# Designing an antibody Fv against adrenodoxin-like protein

The target is adrenodoxin-like protein: MKEVTLHFFDKDSNKITVQATVGLSILEIARKFHIPIEGACEGALACSTCHIILEQETYAKLSKPSSEEDDMLDLAFGLTSTSRLGCQVIVTPELNNAIIKLPRCTRNMLI

The starting Fv, numbered sequentially along each chain: VH: QVQLVETGGGLVQPGGSLRLSCEASEITEDVLEETWVRQAPGKGLEWVSLINVKGRTFLSDSLKGRFTVSRDNSKNTMNLEMNSLRAGDTAVYYCARNLEEEDEILVVWGQGTTVTVSS VL: AIQLTQSPSSLSASVGDRVTITCQATHDIGNELNWYQQKPGKAPKLLIYDASNLMTGVPSRFSGSGFGTTFTFTISSLQPEDIATYFCHQRHLTQVIFGPGTKVEIK

A model of the two together, with the target as the first chain:
Amino acid sequence: MKEVTLHFFDKDSNKITVQATVGLSILEIARKFHIPIEGACEGALACSTCHIILEQETYAKLSKPSSEEDDMLDLAFGLTSTSRLGCQVIVTPELNNAIIKLPRCTRNMLI
Amino acid sequence: QVQLVETGGGLVQPGGSLRLSCEASEITEDVLEETWVRQAPGKGLEWVSLINVKGRTFLSDSLKGRFTVSRDNSKNTMNLEMNSLRAGDTAVYYCARNLEEEDEILVVWGQGTTVTVSS
Amino acid sequence: AIQLTQSPSSLSASVGDRVTITCQATHDIGNELNWYQQKPGKAPKLLIYDASNLMTGVPSRFSGSGFGTTFTFTISSLQPEDIATYFCHQRHLTQVIFGPGTKVEIK
């Protein structure tokens, strides 16, 4: 079983480092380690509350977002050029030591 | 200090076309969200369009099909193409943008360019 | 769709008066409401962001408050240079929304 190191930074710049199982989504990893990602739609691509911000180098290693993910990202608060939805990003060995920043706040369109 | 300058305004007949440009005084390393807002004489502010940080474009529903917005790949200019112009499009057109990538606040405004649609 | 309304649409007050403008949103927007001042012939200028935070360089006589659907903008002591129209503003998903504006004049 392969694991990689991920470094989460919350909205207050507190660092949380975890050993992430390859094959899980970033949202699933965050749930496992109690990292404060809202994820209101539980990965159903019906919200933008699992919004994460990546470094350009990490972002470039990922497959392009689907049109459904892009449509949800358009609704995210604080969208950046390297934003993804954490439920759509699967951990691979290439993400070892990746930095994952959480946005300042999120919009929960389900409420 | 960043400044935005709008150009391309002028007098045009109904049914005509104009292209407005918004140029920033400096290029930042961050891609920023850029917005067009217009104001008819004596009226309030009306949103026209925006381009988000990922280059996706959104227009006011009433202007779809007549206006398009685009950004130069250099990230130096934003353009508004206006077609099938009507008297109701007469306004001062402002461009505006945020200062920081993660903000949605229109902090920097140009001084505006005037479009007059008159026969 | 979200809408912003403002009251009053206009007001006239004396120098030194306390002025209050209200903005209503049709849905809960948290603190995501901003206030702009537009003097005649000029571009709008951001005064207050996120309901209550003053921009750098904005005089302390300006203030804002509110959360959810109701927001207020206050000038504690009206000055002659405050003659302007004041707009509330919010980004709603992919759209930019402005209130209709409140024109402030000196008696």
């Amino acid at each position: 079983m392969k694991e990689v190191t991920l470094h989460f930074f919350d909205k207050d710049s507190n660092k949380i480092t975890v050993q992430a199982t390859v094959g899980l989504s970033i949202l699933e990893i965050a749930r496992k380690f109690h990292i404060p990602i809202e994820g209101a739609c539980e990965g159903a691509l019906a919200c933008s509350t699992c919004h994460i911000i990546l470094e350009q180098e990490t972002y470039a290693k990922l497959s392009k977002p689907s049109s459904e993910e892009d449509d949800m990202l358009d609704l995210a608060f604080g969208l950046t050029s390297t934003s993804r939805l954490g439920c759509q990003v699967i951990v691979t060995p290439e993400l070892n030591n990746a930095i994952i920043k959480l946005p300042r706040c999120t919009r929960n369109m389900l409420i | 200090q960043v400044q935005l300058v709008e150009t391309g305004g002028g007098l045009v007949q109904p049914g005509g076309s104009l292209r407005l440009s918004c140029e920033a005084s400096e290029i930042t390393e961050d891609v920023l969200e850029e917005t067009w807002v217009r104001q008819a004489p004596g009226k309030g502010l009306e949103w026209v369009s925006l381009i988000n940080v990922k280059g996706r474009t959104f227009l006011s529903d009433s202007l779809k099909g007549r206006f398009t917005v685009s950004r130069d790949n250099s990230k130096n200019t934003m353009n508004l193409e206006m077609n099938s112009l009507r008297a109701g499009d007469t306004a001062v057109y402002y461009c505006a943008r945020n200062l920081e990538e993660e903000d949605e606040i229109l902090v920097v405004w140009g001084q505006g360019t005037t479009v007059t649609v008159s026969s | 769709a979200i809408q912003l309304t403002q009251s009053p649409s206009s007001l006239s007050a004396s120098v030194g008066d306390r002025v209050t403008i209200t903005c209503q949103a049709t849905h809960d927007i948290g603190n995501e409401l901003n206030w702009y001042q537009q003097k005649p012939g000029k571009a709008p200028k951001l005064l207050i962001y996120d309901a209550s935070n003053l921009m750098t360089g904005v005089p302390s006589r300006f203030s804002g408050s509110g959360f959810g659907t109701t927001f207020t903008f206050t000038i504690s002591s009206l000055q002659p240079e405050d003659i302007a129209t004041y707009f509330c503003h919010q980004r709603h998903l992919t759209q930019v929304i402005f209130g209709p504006g409140t024109k402030v004049e000196i008696k």

All structures and binding outcomes here are computed predictions, and none comes from an experiment.

## Heavy p.Glu104Phe

What happens when an aromatic ring replaces this CDR-H3 acid? The result is a large predicted loss against the starting design, which remains the baseline. Heavy Glu104 lies against target Phe77 and forms a salt bridge with target Arg107. Phenylalanine adds bulk and removes the charge. Either could be responsible, but the design yields no reliable pose to check.

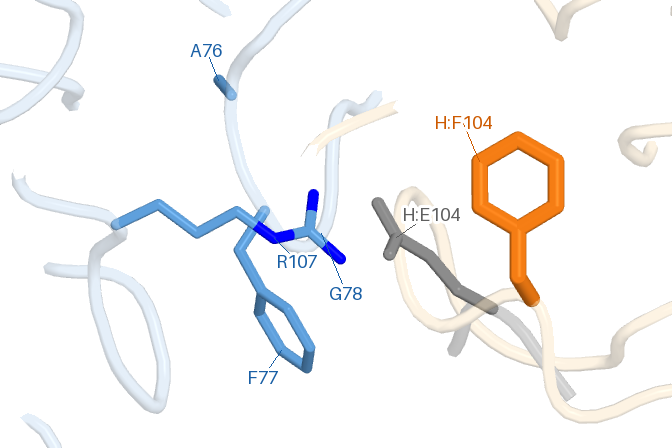
Heavy p.Glu104Phe is overlaid on the baseline pose near target Phe77 and Arg107, with the old side chain gray, the new one orange and target residues blue. Each close-up shows one of several predicted models, with close polar atoms joined by dashes; the text follows the consensus of the predictions, so the two can differ.

## Heavy p.Lys54Arg

Does it matter which basic residue occupies this CDR-H2 position? The substitution is predicted to be harmless, and the baseline stays. Lysine hydrogen-bonds to target Tyr59 and the Ser83 backbone, and rests against Leu79 and Ser83. Arginine instead forms salt bridges with target Asp70 and Asp74 while touching Leu73 and Leu79. The two arrangements appear to be worth about the same.

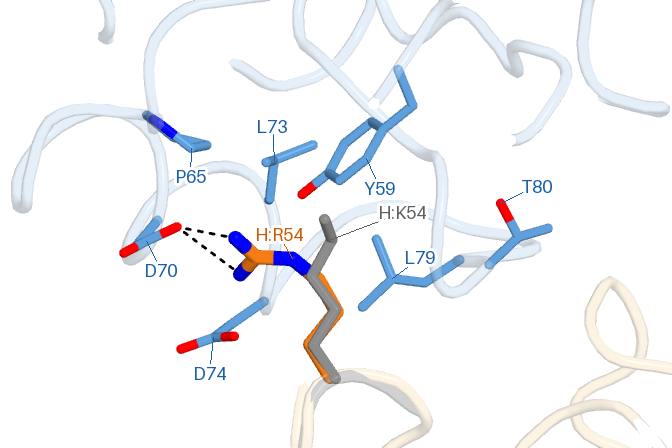
Heavy p.Lys54Arg is shown with target Tyr59, Asp70, Leu73, Asp74 and Leu79.

## Heavy p.Asn52Asp

Can an acid stand in for an amide of the same shape? This design is far inferior by the score. Heavy Asn52, in CDR-H2, hydrogen-bonds to target Asp74. The new contacts are uncertain, but aspartate would remove the donor and bring two negative charges together, a likely cause of the loss.

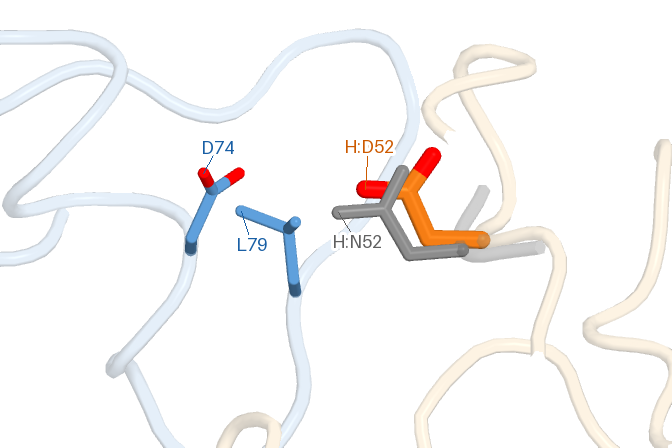
Heavy p.Asn52Asp is overlaid on the baseline pose beside target Asp74 and Leu79.

## Heavy p.Glu101Tyr

How does tyrosine fare at this CDR-H3 position? It is predicted to be harmful. Heavy Glu101 rests on target Thr80 and hydrogen-bonds to both the backbone and side chain of Ser81. A bulky phenol probably cannot reproduce the bonds of a carboxylate, although the design cannot be placed with confidence.

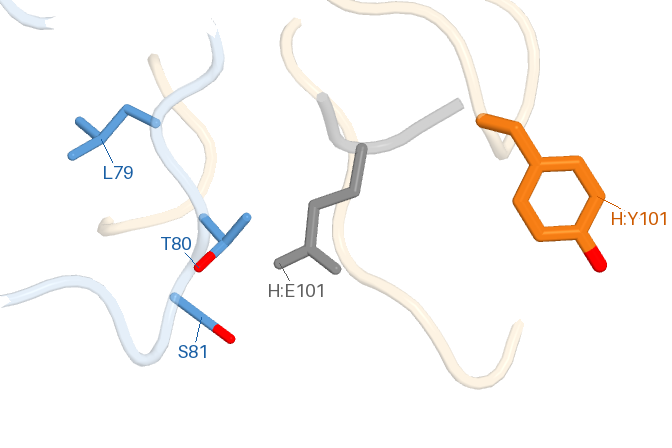
Heavy p.Glu101Tyr is laid onto the baseline pose next to target Leu79, Thr80 and Ser81.

## Heavy p.Asn52Ser + heavy p.Val53Gly + light p.Leu93Tyr

What if two CDR-H2 residues shrink while one in CDR-L3 grows? The predicted loss is large. In the baseline, heavy Asn52 bonds to target Asp74, heavy Val53 sits against target Leu79 and Thr80, and light Leu93 meets target Leu75 and Met109. The smaller residues may fall short of their partners, but no dependable pose emerges and no single substitution can be blamed.

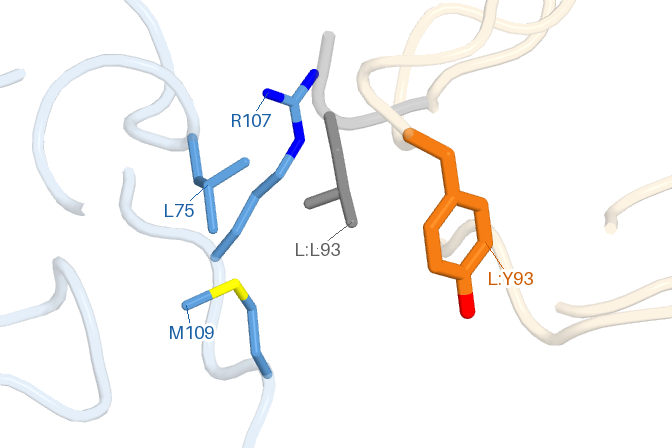
Light p.Leu93Tyr is superimposed on the baseline pose with target Leu75, Arg107 and Met109.

## Heavy p.Lys54Arg + light p.Leu93Glu + light p.Thr94His

How does the CDR-H2 arginine combine with two CDR-L3 substitutions? The design is inferior by the score. Light Leu93 ordinarily contacts target Leu75 and Met109, and light Thr94 contacts target Asp74. Where the replacements sit is unresolved. Since the arginine is neutral alone, suspicion falls on the light-chain pair or on the combination.

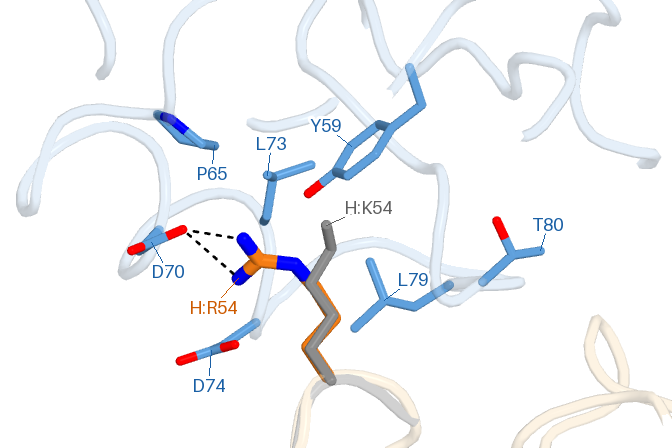
Heavy p.Lys54Arg appears among target Tyr59, Asp70, Asp74 and Leu79.

## Heavy p.Phe58His

What does a polar ring do in place of a nonpolar one? It brings neither a predicted gain nor a loss, so heavy Phe58 stays. Both rings lie against target Asp74, and histidine adds a hydrogen bond to it. Heavy Arg56 also picks up contact with target Asp70. The new bond may only repay the cost of taking polar groups out of water.

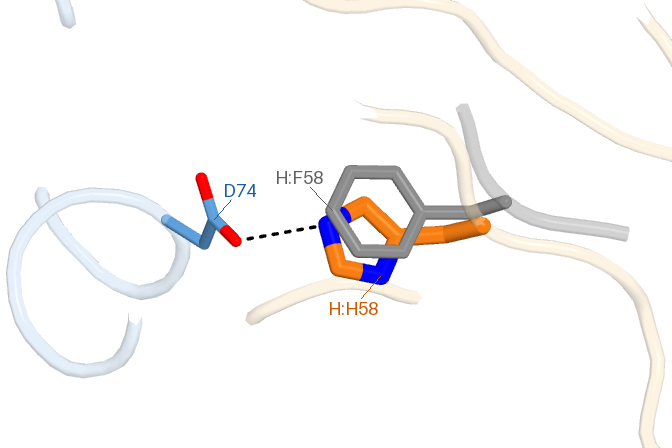
Heavy p.Phe58His is shown beside target Asp74.

## Heavy p.Arg56Asn + heavy p.Glu104Asp + light p.Leu93Glu

What follows from removing a base, shortening one acid and adding another? The design is level with the baseline by the score and is not carried forward. Heavy Arg56 forms salt bridges with target Asp71 and Asp74, whereas asparagine touches Asp74 and hydrogen-bonds to it. Heavy Asp104 keeps contact with target Phe77 but trades the Arg107 salt bridge for a bond to the Gly78 backbone. Light Glu93 still meets target Leu75 and Met109.

Meanwhile, heavy Lys54 gives up its bond to the target's Ser83 backbone for one to the Asp70 backbone and a salt bridge with Asp74. The new polar contacts plausibly offset those lost.

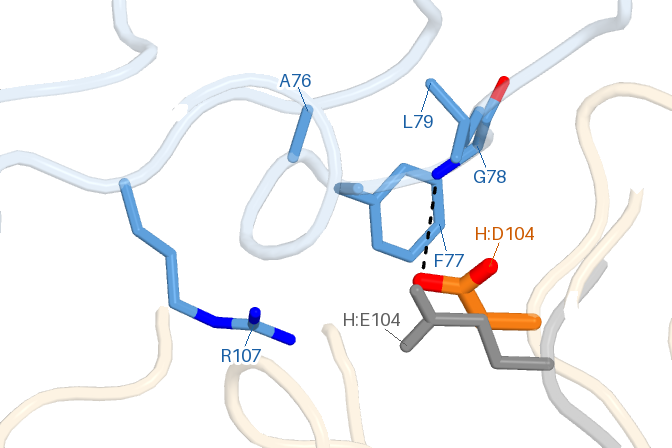
Heavy p.Glu104Asp is drawn with target Phe77, Gly78 and Arg107.

## Heavy p.Arg56Tyr + heavy p.Glu102Leu + light p.Asp50Tyr

Can uncharged side chains take over from these three charged ones? Together they are predicted to be very harmful. They remove the salt bridges from heavy Arg56 to target Asp71 and Asp74, from heavy Glu102 to target Lys101, and from light Asp50 in CDR-L2 to target Arg104. Lost charge pairing or added bulk could explain the result, but there is no trustworthy pose to decide between them.

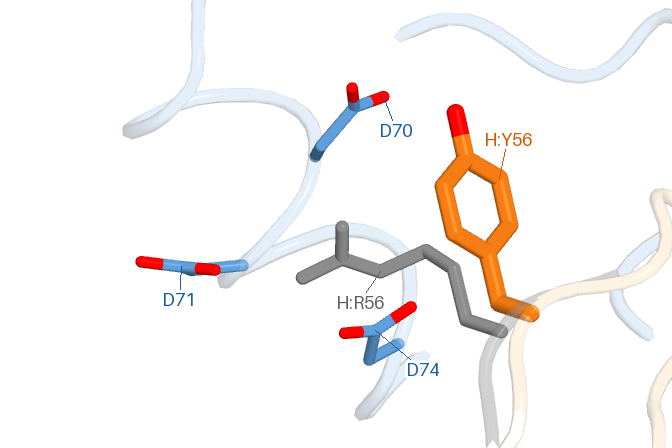
Heavy p.Arg56Tyr is overlaid on the baseline pose near target Asp70, Asp71 and Asp74.

## Heavy p.Asp103Ser

How much does this CDR-H3 acid contribute? Replacing it with serine is predicted to be harmless, and the baseline is unchanged. Heavy Asp103 forms a salt bridge with target Arg104, while serine makes no lasting contact. That bridge seems dispensable, perhaps because light Asp50 also pairs with the same arginine.

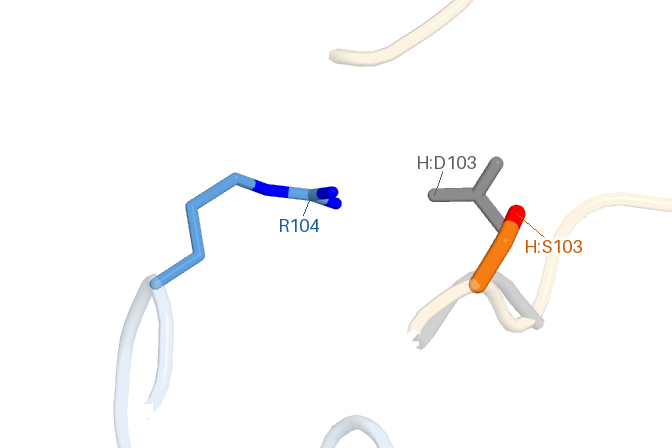
Heavy p.Asp103Ser appears next to target Arg104.

## Heavy p.Val53Phe + heavy p.Asp103Pro + light p.Asp50Tyr

What comes of introducing two aromatic rings and a proline? The design is far inferior by the score. Heavy Asp103 and light Asp50, both acidic partners of target Arg104, disappear together. Phenylalanine may also crowd target Leu79 and Thr80, where heavy Val53 fits, and proline restricts the CDR-H3 backbone. The pose is uncertain, and these possible causes cannot be separated.

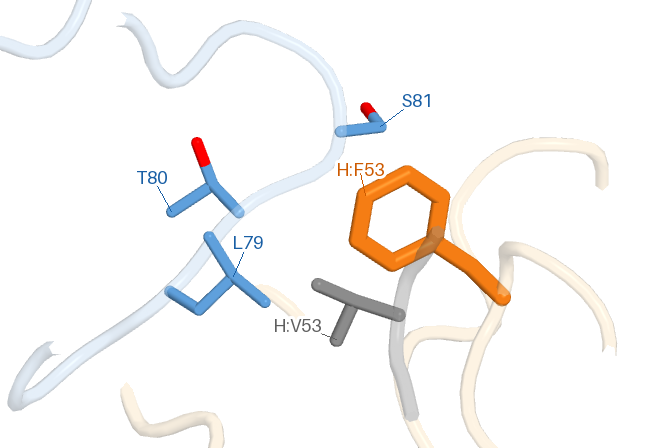
Heavy p.Val53Phe is shown with target Leu79, Thr80 and Ser81.

## Heavy p.Lys54Arg + heavy p.Glu102Gly + light p.Glu32Phe

What if the CDR-H2 arginine comes with replacements for two glutamates? This is a predicted gain, and all three substitutions enter the baseline. Heavy Arg54 pairs with target Asp70 and rests on Leu79. Heavy Gly102 only grazes the target, giving up glutamate's packing against Ile53 and Thr80 and its salt bridge with Lys101. In CDR-L1, light Phe32 loses the salt bridge with target Arg107 but lies against Cys105 as well as Phe77. Heavy Asp103 also loses its bridge to target Arg104.

Nonpolar packing by the ring or a more flexible CDR-H3 may outweigh the lost salt bridges. Neither is tested alone, and the arginine by itself is neutral, so the credit belongs to the combination.

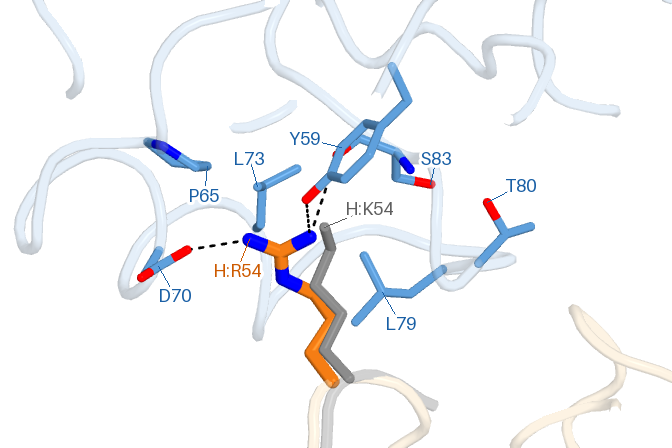
Heavy p.Lys54Arg is drawn among target Tyr59, Asp70, Leu79 and Ser83.

## Light p.Leu93Gly

What happens when this CDR-L3 side chain is removed? The design is superior by the score and becomes the baseline. Leucine lies against target Leu75 and Met109, which glycine merely brushes. However, light His92 now meets target Met109, and the backbone of light Arg91 recovers the hydrogen bond to target Arg107 seen in the starting design. Glycine may let the loop settle so that its neighbors fit better.

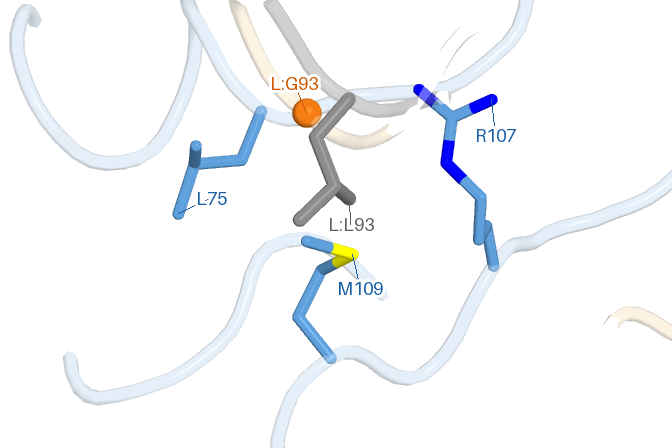
Light p.Leu93Gly is shown with target Leu75, Arg107 and Met109.

## Heavy p.Val31Pro

Does proline suit this CDR-H1 position? It is predicted to be harmless but is not adopted. Valine and proline both rest against target Ser81, suggesting that either compact side chain serves. Heavy Arg54 gains a salt bridge with target Asp74, to no evident benefit.

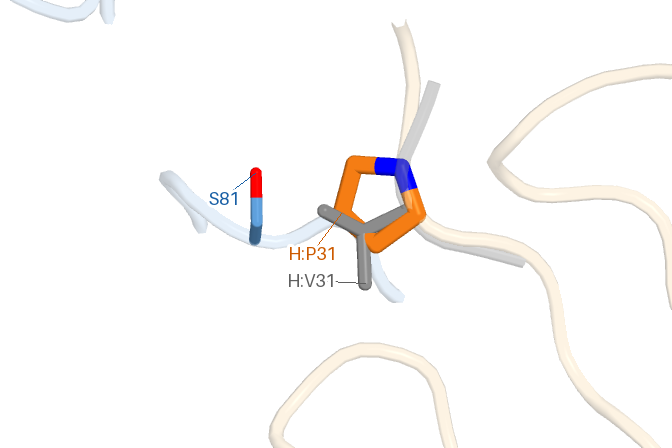
Heavy p.Val31Pro appears beside target Ser81.

## Light p.Arg91Ser

Can serine replace this CDR-L3 arginine? The substitution causes a large predicted loss. Light Arg91 bonds through its backbone to target Arg107, whereas serine only skims target Phe77. Heavy Glu104 also loses its salt bridge with target Arg107. New contacts fail to compensate: heavy Glu104 with the target's Gly78 backbone, light Phe32 with target Arg104, and light His92 with target Phe77. Although its bond to the target uses the backbone, the arginine's side chain may organize the surrounding loops.

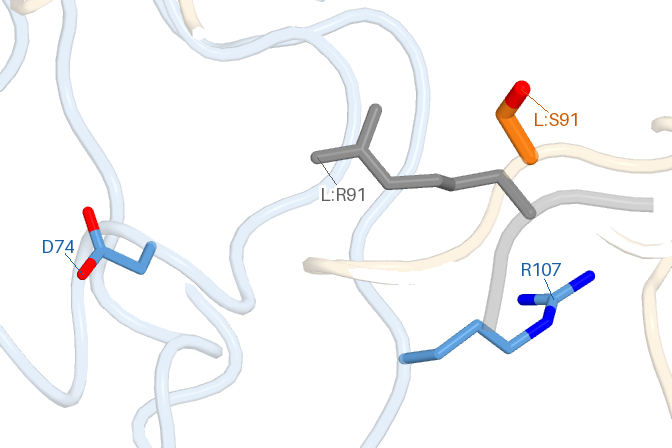
Light p.Arg91Ser is drawn with target Asp74 and Arg107.

## Heavy p.Val53Tyr + heavy p.Arg56Tyr + heavy p.Gly102Tyr

How do three tyrosines fare across the heavy-chain loops? They are predicted to be very harmful, and the baseline stands. They replace a compact valine against target Leu79 and Thr80, an arginine paired with target Asp71 and Asp74, and a glycine close to target Gly78. Crowding and lost charge are plausible causes, though the design has no reliable placement.

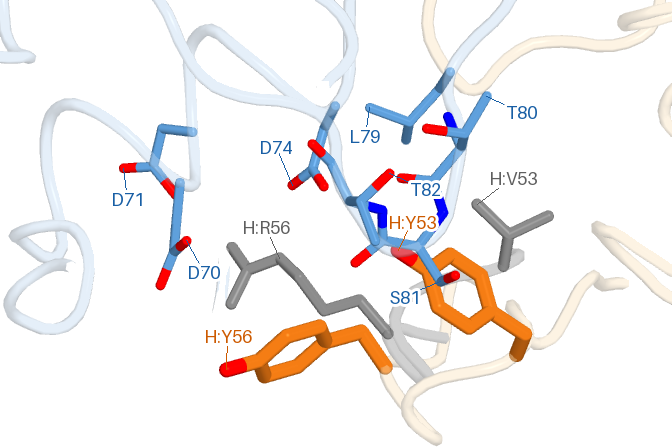
Heavy p.Val53Tyr + heavy p.Arg56Tyr are laid onto the baseline pose near target Asp71, Asp74, Leu79 and Thr80.

## The best design and what the predictions favor

The best design carries heavy p.Lys54Arg + heavy p.Glu102Gly + light p.Glu32Phe + light p.Leu93Gly. It is far superior to the start by the score, and its interface is predicted with moderate confidence.

Its sequence is: VH: QVQLVETGGGLVQPGGSLRLSCEASEITEDVLEETWVRQAPGKGLEWVSLINVRGRTFLSDSLKGRFTVSRDNSKNTMNLEMNSLRAGDTAVYYCARNLEEGDEILVVWGQGTTVTVSS VL: AIQLTQSPSSLSASVGDRVTITCQATHDIGNFLNWYQQKPGKAPKLLIYDASNLMTGVPSRFSGSGFGTTFTFTISSLQPEDIATYFCHQRHGTQVIFGPGTKVEIK

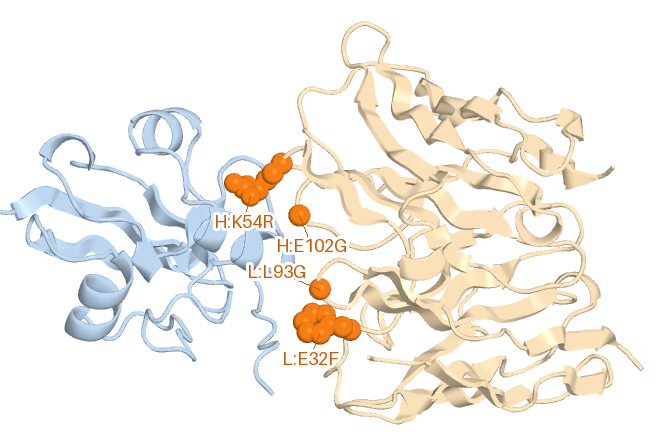
The final complex shows the target in pale blue, the binder in pale orange and the side chains that differ from the start as orange spheres.

Opposite the target's acidic Asp70, Asp71 and Asp74, the predictions favor hydrogen-bond donors and positive charge: asparagine at heavy 52, arginine or lysine at heavy 54, and arginine at heavy 56, where asparagine is tolerated in one combination. Either phenylalanine or histidine serves at heavy 58. Along target Leu79 to Ser81, they favor keeping compact heavy Val53 and the hydrogen bonds of heavy Glu101.

Around target Phe77 and Arg107, the preferred arrangement has an acid at heavy 104, arginine at light 91 and glycine at light 93. Light Phe32 and heavy Gly102 are favored as part of their combination with heavy Arg54. Light Asp50 supplies a partner for target Arg104, while heavy Asp103 appears optional.

The predictions argue against an acid at heavy 52, the aromatic replacements tried at heavy 101 and 104, and serine at light 91. Combinations that put aromatic rings at heavy 53, heavy 56 or light 50 also fare poorly, although none of those substitutions is tested alone.